# Shaping a minibinder against RPABC1

The target was RPABC1, a subunit of DNA-directed RNA polymerases I, II and III from Bilateria.

Target sequence: MDDEEETYRLWKIRKTIMQLCHDRGYLVTQDELDQTLEEFKAQSGDKPSEGRPRRTDLTVLVAHNDDPTDQMFVFFPEEPKVGIKTIKVYCQRMQEENITRALIVVQQGMTPSAKQSLVDMAPKYILEQFLQQELLINITEHELVPEHVVMTKEEVTELLARYKLRENQLPRIQAGDPVARYFGIKRGQVVKIIRPSETAGRYITYRLVQ

Starting minibinder: NYKEEMIKVFVKEFEMIINSSRKSKKEKEKLFKEVKDFEKFAKKADLSNEEVIELGMEMKEEIKRKV

Predicted starting complex, target first:
Amino acid sequence: MDDEEETYRLWKIRKTIMQLCHDRGYLVTQDELDQTLEEFKAQSGDKPSEGRPRRTDLTVLVAHNDDPTDQMFVFFPEEPKVGIKTIKVYCQRMQEENITRALIVVQQGMTPSAKQSLVDMAPKYILEQFLQQELLINITEHELVPEHVVMTKEEVTELLARYKLRENQLPRIQAGDPVARYFGIKRGQVVKIIRPSETAGRYITYRLVQ
Amino acid sequence: NYKEEMIKVFVKEFEMIINSSRKSKKEKEKLFKEVKDFEKFAKKADLSNEEVIELGMEMKEEIKRKV
């Protein structure tokens, strides 16, 4: 893969990341969402290392519109396979800046000890792994992926009361489902899924994340 | 309070953008001064929550164009 192709891939990955942050309720400007390849290249400098952007320069920090103390980092580690040492560096930075959420966009994956450290840090620190390959296309823009909306606890309470249901009676979606991962939906949350219907215009279902 | 926290978040984000840029030390120092001016204005002005967000988002776009 030459440097031009890698730069194009990084642009697509960052574009998907900005869309993801926006869709999760974080403050993202329209220019960030609509950044062109030429603008991305200019921002990354005229002579990037080895003819491609430095991944550490792509780091994102965003705040949630509803709660400014809800901030999220997005890290782009340089090493292809991320070890526990890098995770501890990220966690230290998160602790120093009082940030409790991060995404880690990995090139090839994480070691088993690094993956375990993500689990061990929850629920105080929530670090999510994404393979960069997963981010080359925004899966929510595909016509076969119905709209998913994360429900607030208040909305879930109203839903259950309206239909006289208990939470454990809801159909399930796995936390590992690609759409659940896109929205950062955790076990115990409920998602509203909106599908087009030929007869009713819209068909709405609800699922508990497990 | 919401406004005070949001201003701190914007400043933190602006500084990160400037630091990760490939601008010279002198150019970065000029941009850091603009961030300080933004912070002073935002803290002293009697802005609504929405006005703070709008001002911060506008400043973010300006900084990104300059780096």
């Amino acid at each position: 893969m030459d440097d031009e192709e890698e730069t194009y891939r990084l642009w697509k990955i960052r574009k998907t990341i900005m869309q993801l942050c926006h869709d999760r309720g974080y403050l993202v400007t329209q220019d960030e969402l609509d950044q062109t390849l030429e603008e991305f290249k200019a921002q990354s400098g005229d002579k990037p290392s080895e003819g491609r952007p430095r991944r550490t320069d792509l780091t994102v920090l965003v705040a949630h519109n509803d709660d400014p103390t809800d901030q999220m980092f997005v890290f782009f580690p340089e090493e292809p396979k991320v070890g526990i040492k890098t995770i501890k560096v990220y966690c230290q930075r998160m602790q120093e800046e009082n940030i409790t959420r991060a995404l880690i966009v990995v090139q090839q994956g994480m070691t088993p000890s690094a993956k375990q450290s993500l689990v061990d840090m929850a629920p105080k620190y929530i670090l999510e792994q994404f393979l960069q390959q997963e981010l080359l296309i925004n899966i929510t823009e595909h016509e076969l992926v119905p709209e998913h909306v994360v429900m607030t606890k208040e909305e879930v309470t109203e839903l259950l009361a309206r239909y006289k249901l208990r939470e454990n009676q809801l159909p399930r979606i796995q936390a590992g489902d690609p759409v659940a991962r896109y929205f950062g939906i955790k076990r115990g949350q409920v998602v509203k899924i909106i599908r087009p219907s030929e007869t009713a215009g819209r068909y709405i279902t609800y699922r508990l994340v497990q | 309070n919401y406004k005070e926290e949001m201003i701190k978040v914007f400043v933190k984000e602006f500084e990160m953008i400037i630091n990760s840029s490939r601008k010279s030390k002198k150019e970065k120092e000029k941009l850091f001064k603009e961030v300080k001016d933004f912070e002073k204005f935002a803290k002293k002005a009697d802005l609504s929550n929405e006005e703070v967000i709008e001002l911060g988002m506008e400043m973010k776009e300006e900084i990104k164009r300059k780096v």

All structures and outcomes here were computed, and none was confirmed by experiment.

## The two contact helices and the binder's loop

E5W+K12T lowered predicted affinity relative to the starting design, which served as the reference. In binder helix 1, E5 had rested against the target's loop residues P68 and T69, while K12 touched target L61 and hydrogen-bonded to Q71 and the E97 backbone. Threonine probably lacked that reach, but the mutant could not be placed reliably, leaving its contacts unknown.

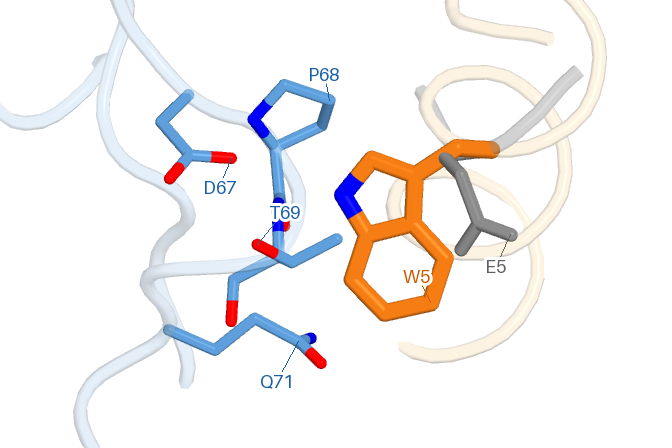
E5W overlaid on the reference pose near target P68, T69 and Q71, with the old side chain gray, the new one orange and target residues blue. Here and below, any dashes link polar atoms that lie close in one sampled model; the text counts only contacts that most of the models share.

With E5D+E13D+I53L+K60R, predicted binding was weaker. In binder helix 3, I53 had touched target L27, and K60 had joined a hydrogen bond to the L27 backbone with a salt bridge to target E32. No dependable pose emerged. Every substitution preserved charge, which suggested that side-chain length or shape mattered somewhere in this set.

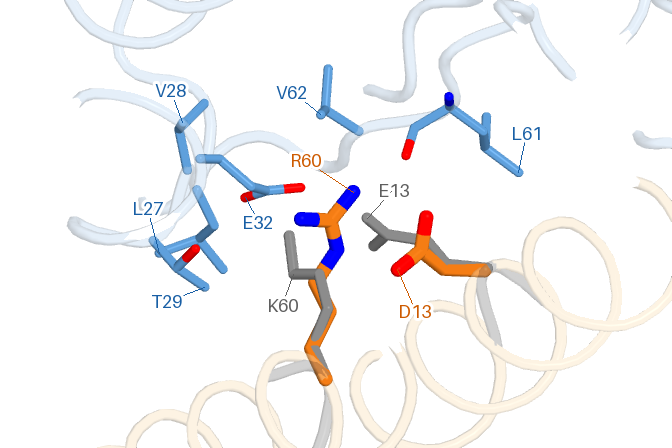
K60R and E13D overlaid on the reference pose near target L27, E32 and L61.

M6F+F10W+K12T+K60L gave a predicted loss. Binder M6 had lain against target L27 and P68, whereas its helix 1 neighbour F10 only grazed L27. The new arrangement was uncertain. Larger rings may have crowded this patch, and leucine at 60 could not supply lysine's salt bridge.

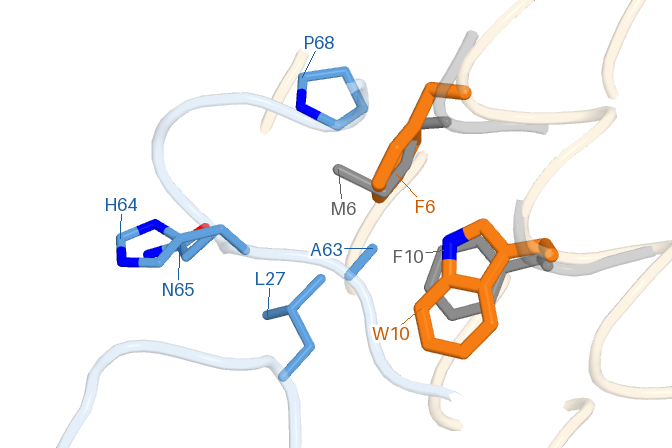
M6F and F10W superimposed on the reference pose beside target L27, A63 and P68.

The modelled interaction got weaker with M16T+R22L. Binder M16 had covered target T59, V60 and L61, while R22, in a binder loop, formed a salt bridge with target D57 and a hydrogen bond to the S44 backbone. Threonine offers less nonpolar surface and leucine has no charge, but without a trustworthy structure neither could be singled out.

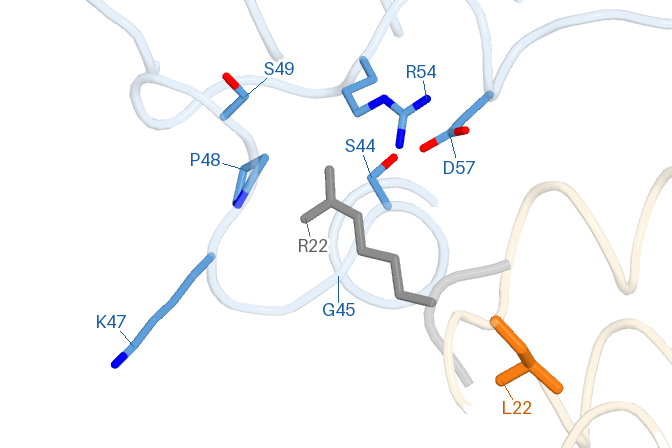
R22L overlaid on the reference pose near target S44, G45 and D57.

Predicted affinity fell with E5R+K60I, and the binder's position was unresolved. E5R reversed the charge beside the target's P68 loop. K60I removed the amine that had engaged target E32 and the L27 backbone, a plausible cost, although it was not tested separately.

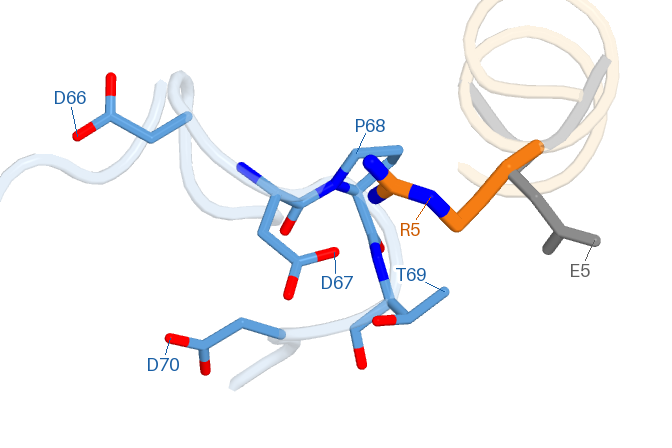
E5R superimposed on the reference pose along target residues D66 to D70.

For Y2S+E61W, predicted binding was weaker. Near the binder's N terminus, Y2 had leaned on target P68 and hydrogen-bonded to the N65 backbone. In helix 3, E61 had touched target T29 and the similarly charged D31. No reliable pose resulted; losing the tyrosine ring or adding tryptophan's bulk may have outweighed any relief from repulsion.

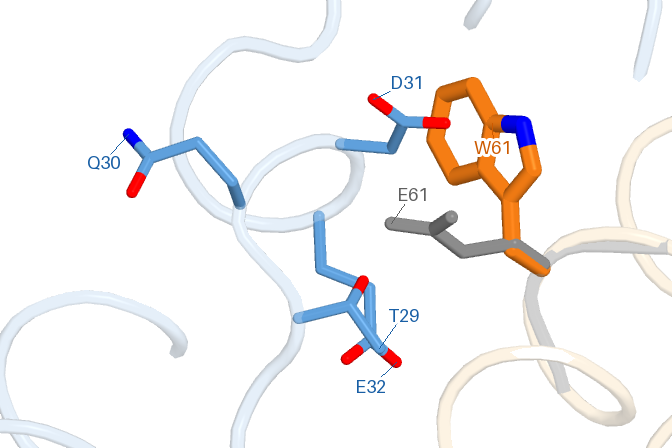
E61W overlaid on the reference pose beside target T29, D31 and E32.

E5N+V9P+K60F+K64R weakened the modelled interaction. Binder V9 had nestled among target A63, P68 and Q71, and K64, in helix 3, had shared target E32 with K60. The new contacts could not be established. Proline lacks a backbone amide hydrogen and may have disrupted helix 1, while phenylalanine could not form a salt bridge.

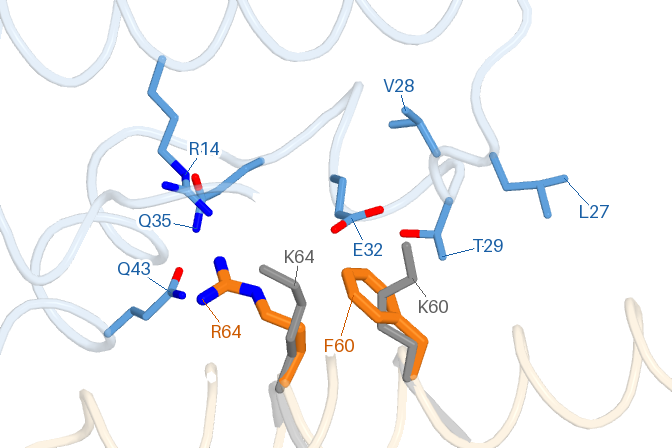
K60F and K64R overlaid on the reference pose near target R14, T29 and E32.

K12E+K60R+E61K+K64Y brought a predicted loss, with no clear placement on the target. Lysine at binder position 61 could in principle have complemented target D31. However, K12E put an acid near target E97, and K64Y removed a positive partner of target E32, either of which may have been costly.

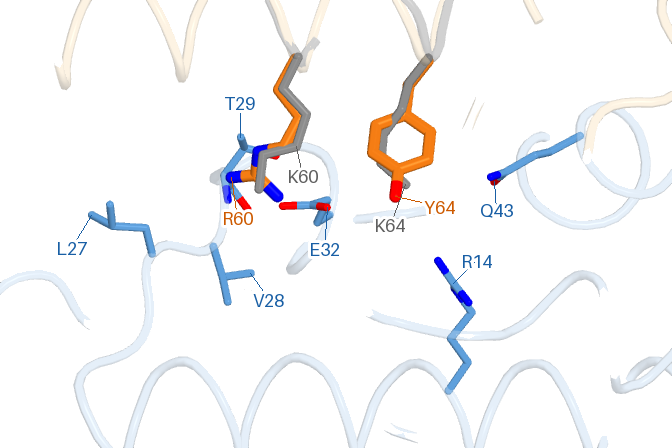
K60R and K64Y superimposed on the reference pose near target T29, E32 and Q43.

Predicted affinity was lower for K12R+R22H. Both original binder residues had made polar contacts, K12 with target Q71 and E97, and R22 with target S44 and D57. Arginine has a broader tip than lysine, and histidine is shorter than arginine and mostly neutral. Either might have upset those contacts, but the model was too uncertain to tell.

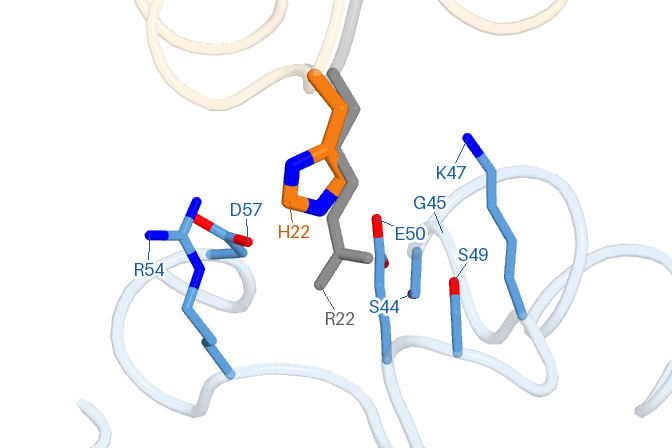
R22H with target S44, R54 and D57.

Y2T+M16F+R22K+K60L made predicted binding weaker and left the pose in doubt. These binder positions had met the target at P68, L61, D57 and E32, respectively. The mutant gave up a ring at 2, gained one at 16, shortened residue 22 and neutralized residue 60, so several causes were possible. The starting design remained the reference.

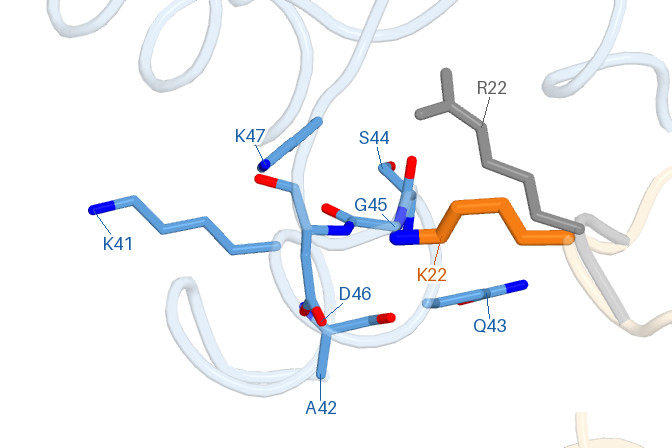
R22K overlaid on the reference pose near target S44, G45 and D46.

## Helix 1 beside the target's P68 loop

E5Q left predicted affinity about the same. Binder Q5 still rested on target P68 but no longer touched T69. Apparently neither the negative charge nor the T69 contact was essential. The substitution was not kept.

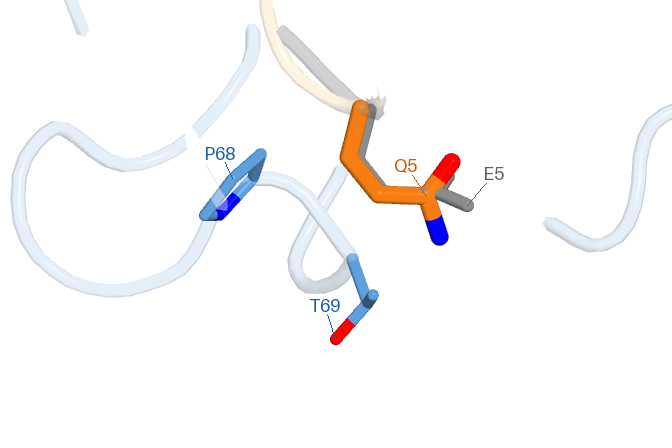
E5Q beside target P68 and T69.

M6L lowered predicted affinity. Binder M6 had spanned target L27 and P68, and the leucine mutant had no credible docking arrangement. Since both residues are hydrophobic, the likely difference was shape: methionine is unbranched and flexible, whereas leucine is shorter and forked.

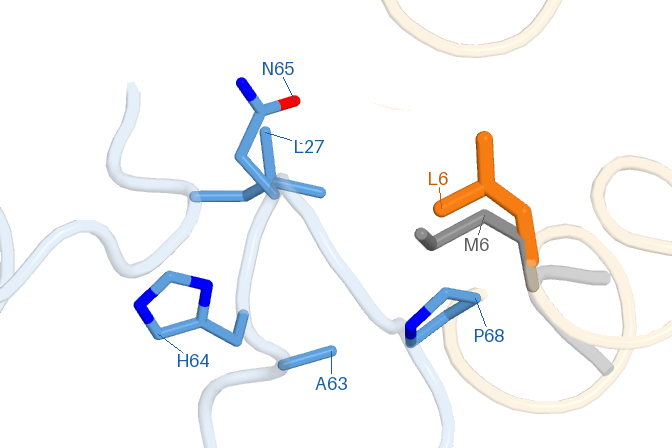
M6L among target L27, N65 and P68.

## The target's E32 patch and L61 strand

Predicted affinity rose with K64R, and this mutant became the reference. Binder R64 kept the packing and salt bridge with target E32, remained near the positive target R14, and added a backbone hydrogen bond with target Q43. Elsewhere, binder E13 gained contact with target L61, and binder E5 lost target T69. Arginine's longer reach may have let the binder settle more favorably while preserving the charge pair.

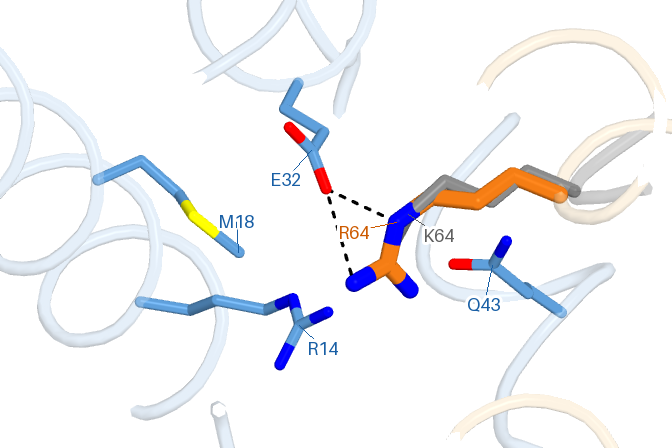
K64R with target R14, E32 and Q43.

M6R+E13Q made predicted binding much stronger, and both substitutions were carried forward. Binder R6 gave up target L27, kept P68 and hydrogen-bonded to the N65 backbone. Binder E13 had sat near the acidic target E32; neutral Q13 removed that like-charge pairing and hydrogen-bonded to the backbone of target L61. An amide plausibly suited this strand because it can donate hydrogen bonds, though neither substitution was isolated.

Other contacts shifted too. Binder Y2 exchanged its bond to target N65 for packing on D67, while binder K12 lost its bond to target Q71.

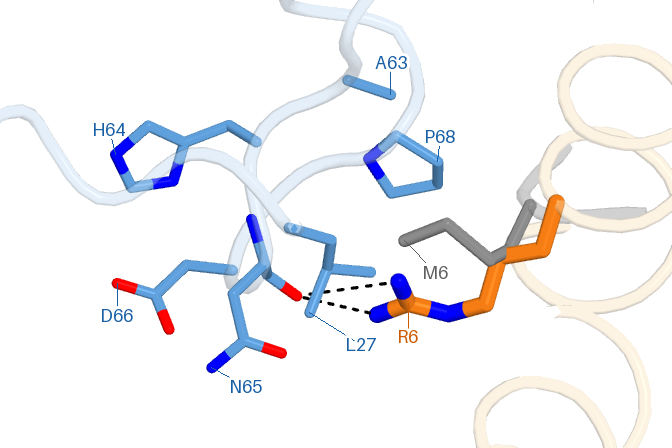
M6R beside target L27, N65 and P68.

Y2K+E5K+Q13E+R64K produced a large predicted loss. Binder K2 retained target P68 but not D67, and binder K5 retained target T69 but lost P68 and a hydrogen bond that E5 had by then made to Q71. Binder E13 lost its hold on target L61 and again faced E32, while binder K64 lacked the bond to target Q43. The reversions at 13 and 64 were plausible contributors, and retaining binder R6 did not prevent the loss.

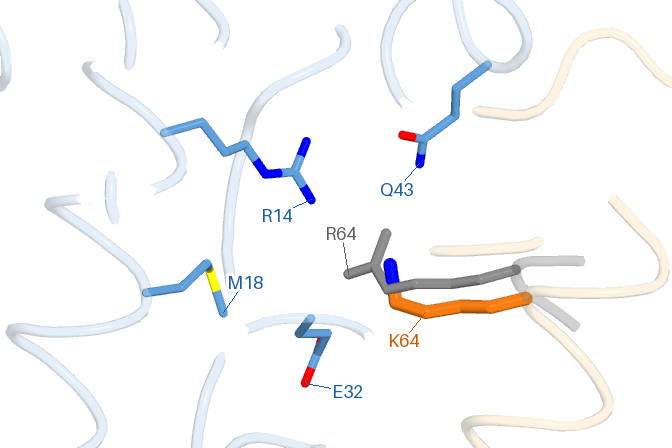
R64K with target R14, E32 and Q43.

With R6M+S20R+E61K+R64K, the modelled interaction was essentially unchanged, so the reference stood. Binder M6 regained target L27 and gave up the N65 bond, which binder Y2 recovered. In helix 1, R20 hydrogen-bonded to the backbones of target D57 and T59 but approached the positive R14. Binder K61 formed a salt bridge with target D31, while K64 kept only its bridge to target E32. Gains and losses may have cancelled, and arginine at 6 appeared dispensable in this combination, which retained Q13.

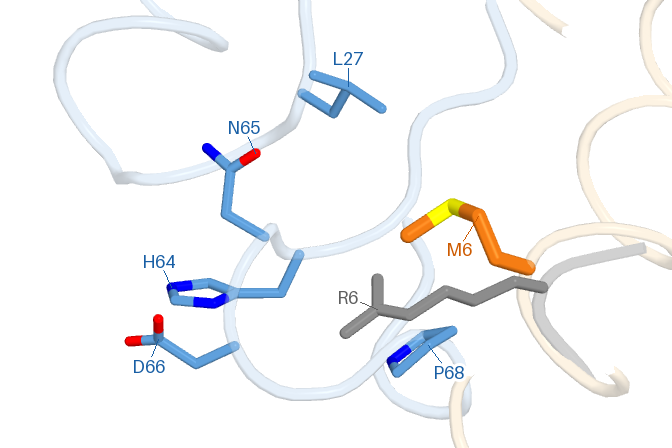
R6M beside target L27, N65 and P68.

## The rim and centre of the interface

E5I+S20A+R22L+E58K raised predicted affinity, making this mutant the reference. Binder I5 kept only target P68, a nonpolar ring suited to isoleucine, and binder A20 touched target D57 as serine had. Binder R22 had by now lost its original contacts and lay near the positive target R54; leucine removed that pairing without making a stable contact. Binder position 58 had no persistent partner before or after.

Binder Y2 also gained a hydrogen bond to target D67, and binder M16 traded target F73 for V60. Reduced repulsion, nonpolar packing or alanine's preference for helices could each have helped, but the contacts did not settle which.

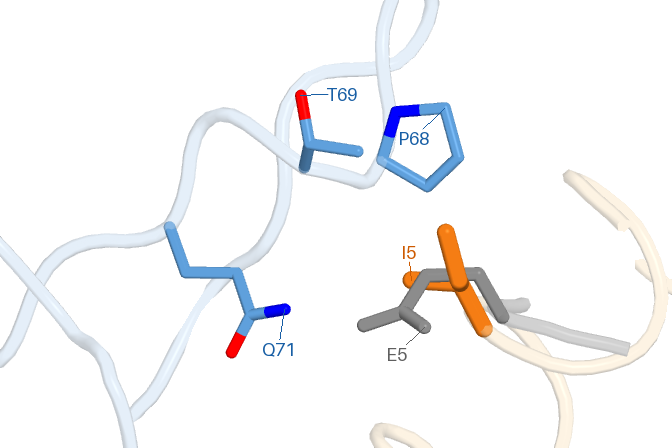
E5I with target P68, T69 and Q71.

Predicted affinity fell sharply with M57H, and the reference was retained. In binder helix 3, M57 had stretched across the target's loop residues L27, V28 and T29. The histidine mutant could not be positioned with confidence. A rigid, polar ring was probably a poor replacement for a flexible, nonpolar chain on that surface.

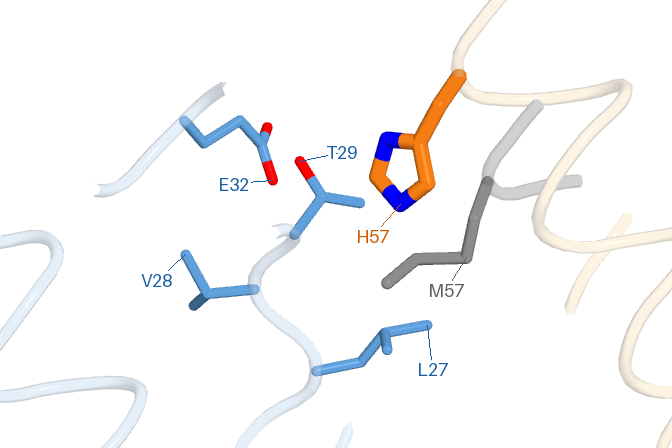
M57H beside target L27, V28 and T29.

## What RPABC1 wants from a binder

The best design carried E5I+M6R+E13Q+S20A+R22L+E58K+K64R. Its predicted binding was much stronger than that of the starting design, and its interface was modelled with confidence.

Final sequence: NYKEIRIKVFVKQFEMIINASLKSKKEKEKLFKEVKDFEKFAKKADLSNEEVIELGMKMKEEIRRKV

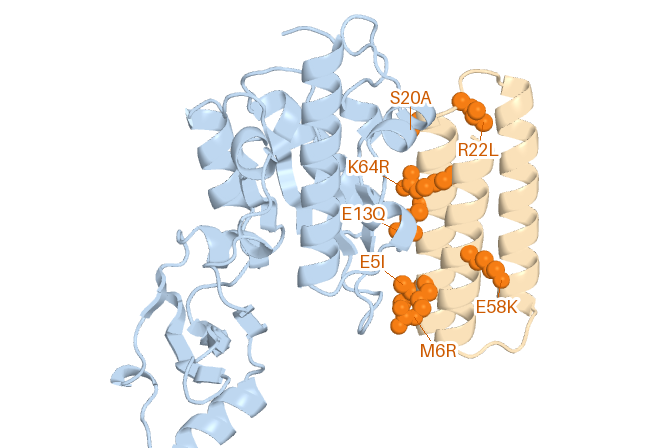
The whole final complex, with the target pale blue, the binder pale orange and side chains that differ from the start as orange spheres.

On binder helix 3, the predictions favored nonpolar I53 and M57 against the target's L27 loop, with positive K60 and R64 paired to target E32. Single substitutions supported methionine over histidine at 57 and arginine over lysine at 64, although the bond to target Q43 was absent from the final model. Every mutant replacing binder K60 had lower predicted affinity, but all carried other changes.

On helix 1, the favored design placed V9 against target A63 and Q71, M16 across target T59 to L61, and K12 in a salt bridge with target E97. Neutral Q13 bonded to the target's L61 backbone. Aromatic Y2, nonpolar I5 and R6 gathered around target P68, with position 6 apparently suited to a long, flexible residue such as arginine or methionine. Binder position 5 tolerated losing its charge, and positions 22 and 58 needed no lasting target contact in the final design.

The predictions argued most directly against leucine at binder position 6 and histidine at 57. More tentatively, because the evidence came from combined substitutions, they disfavored an acid at 13, proline within helix 1, and uncharged replacements for the partners of target E32.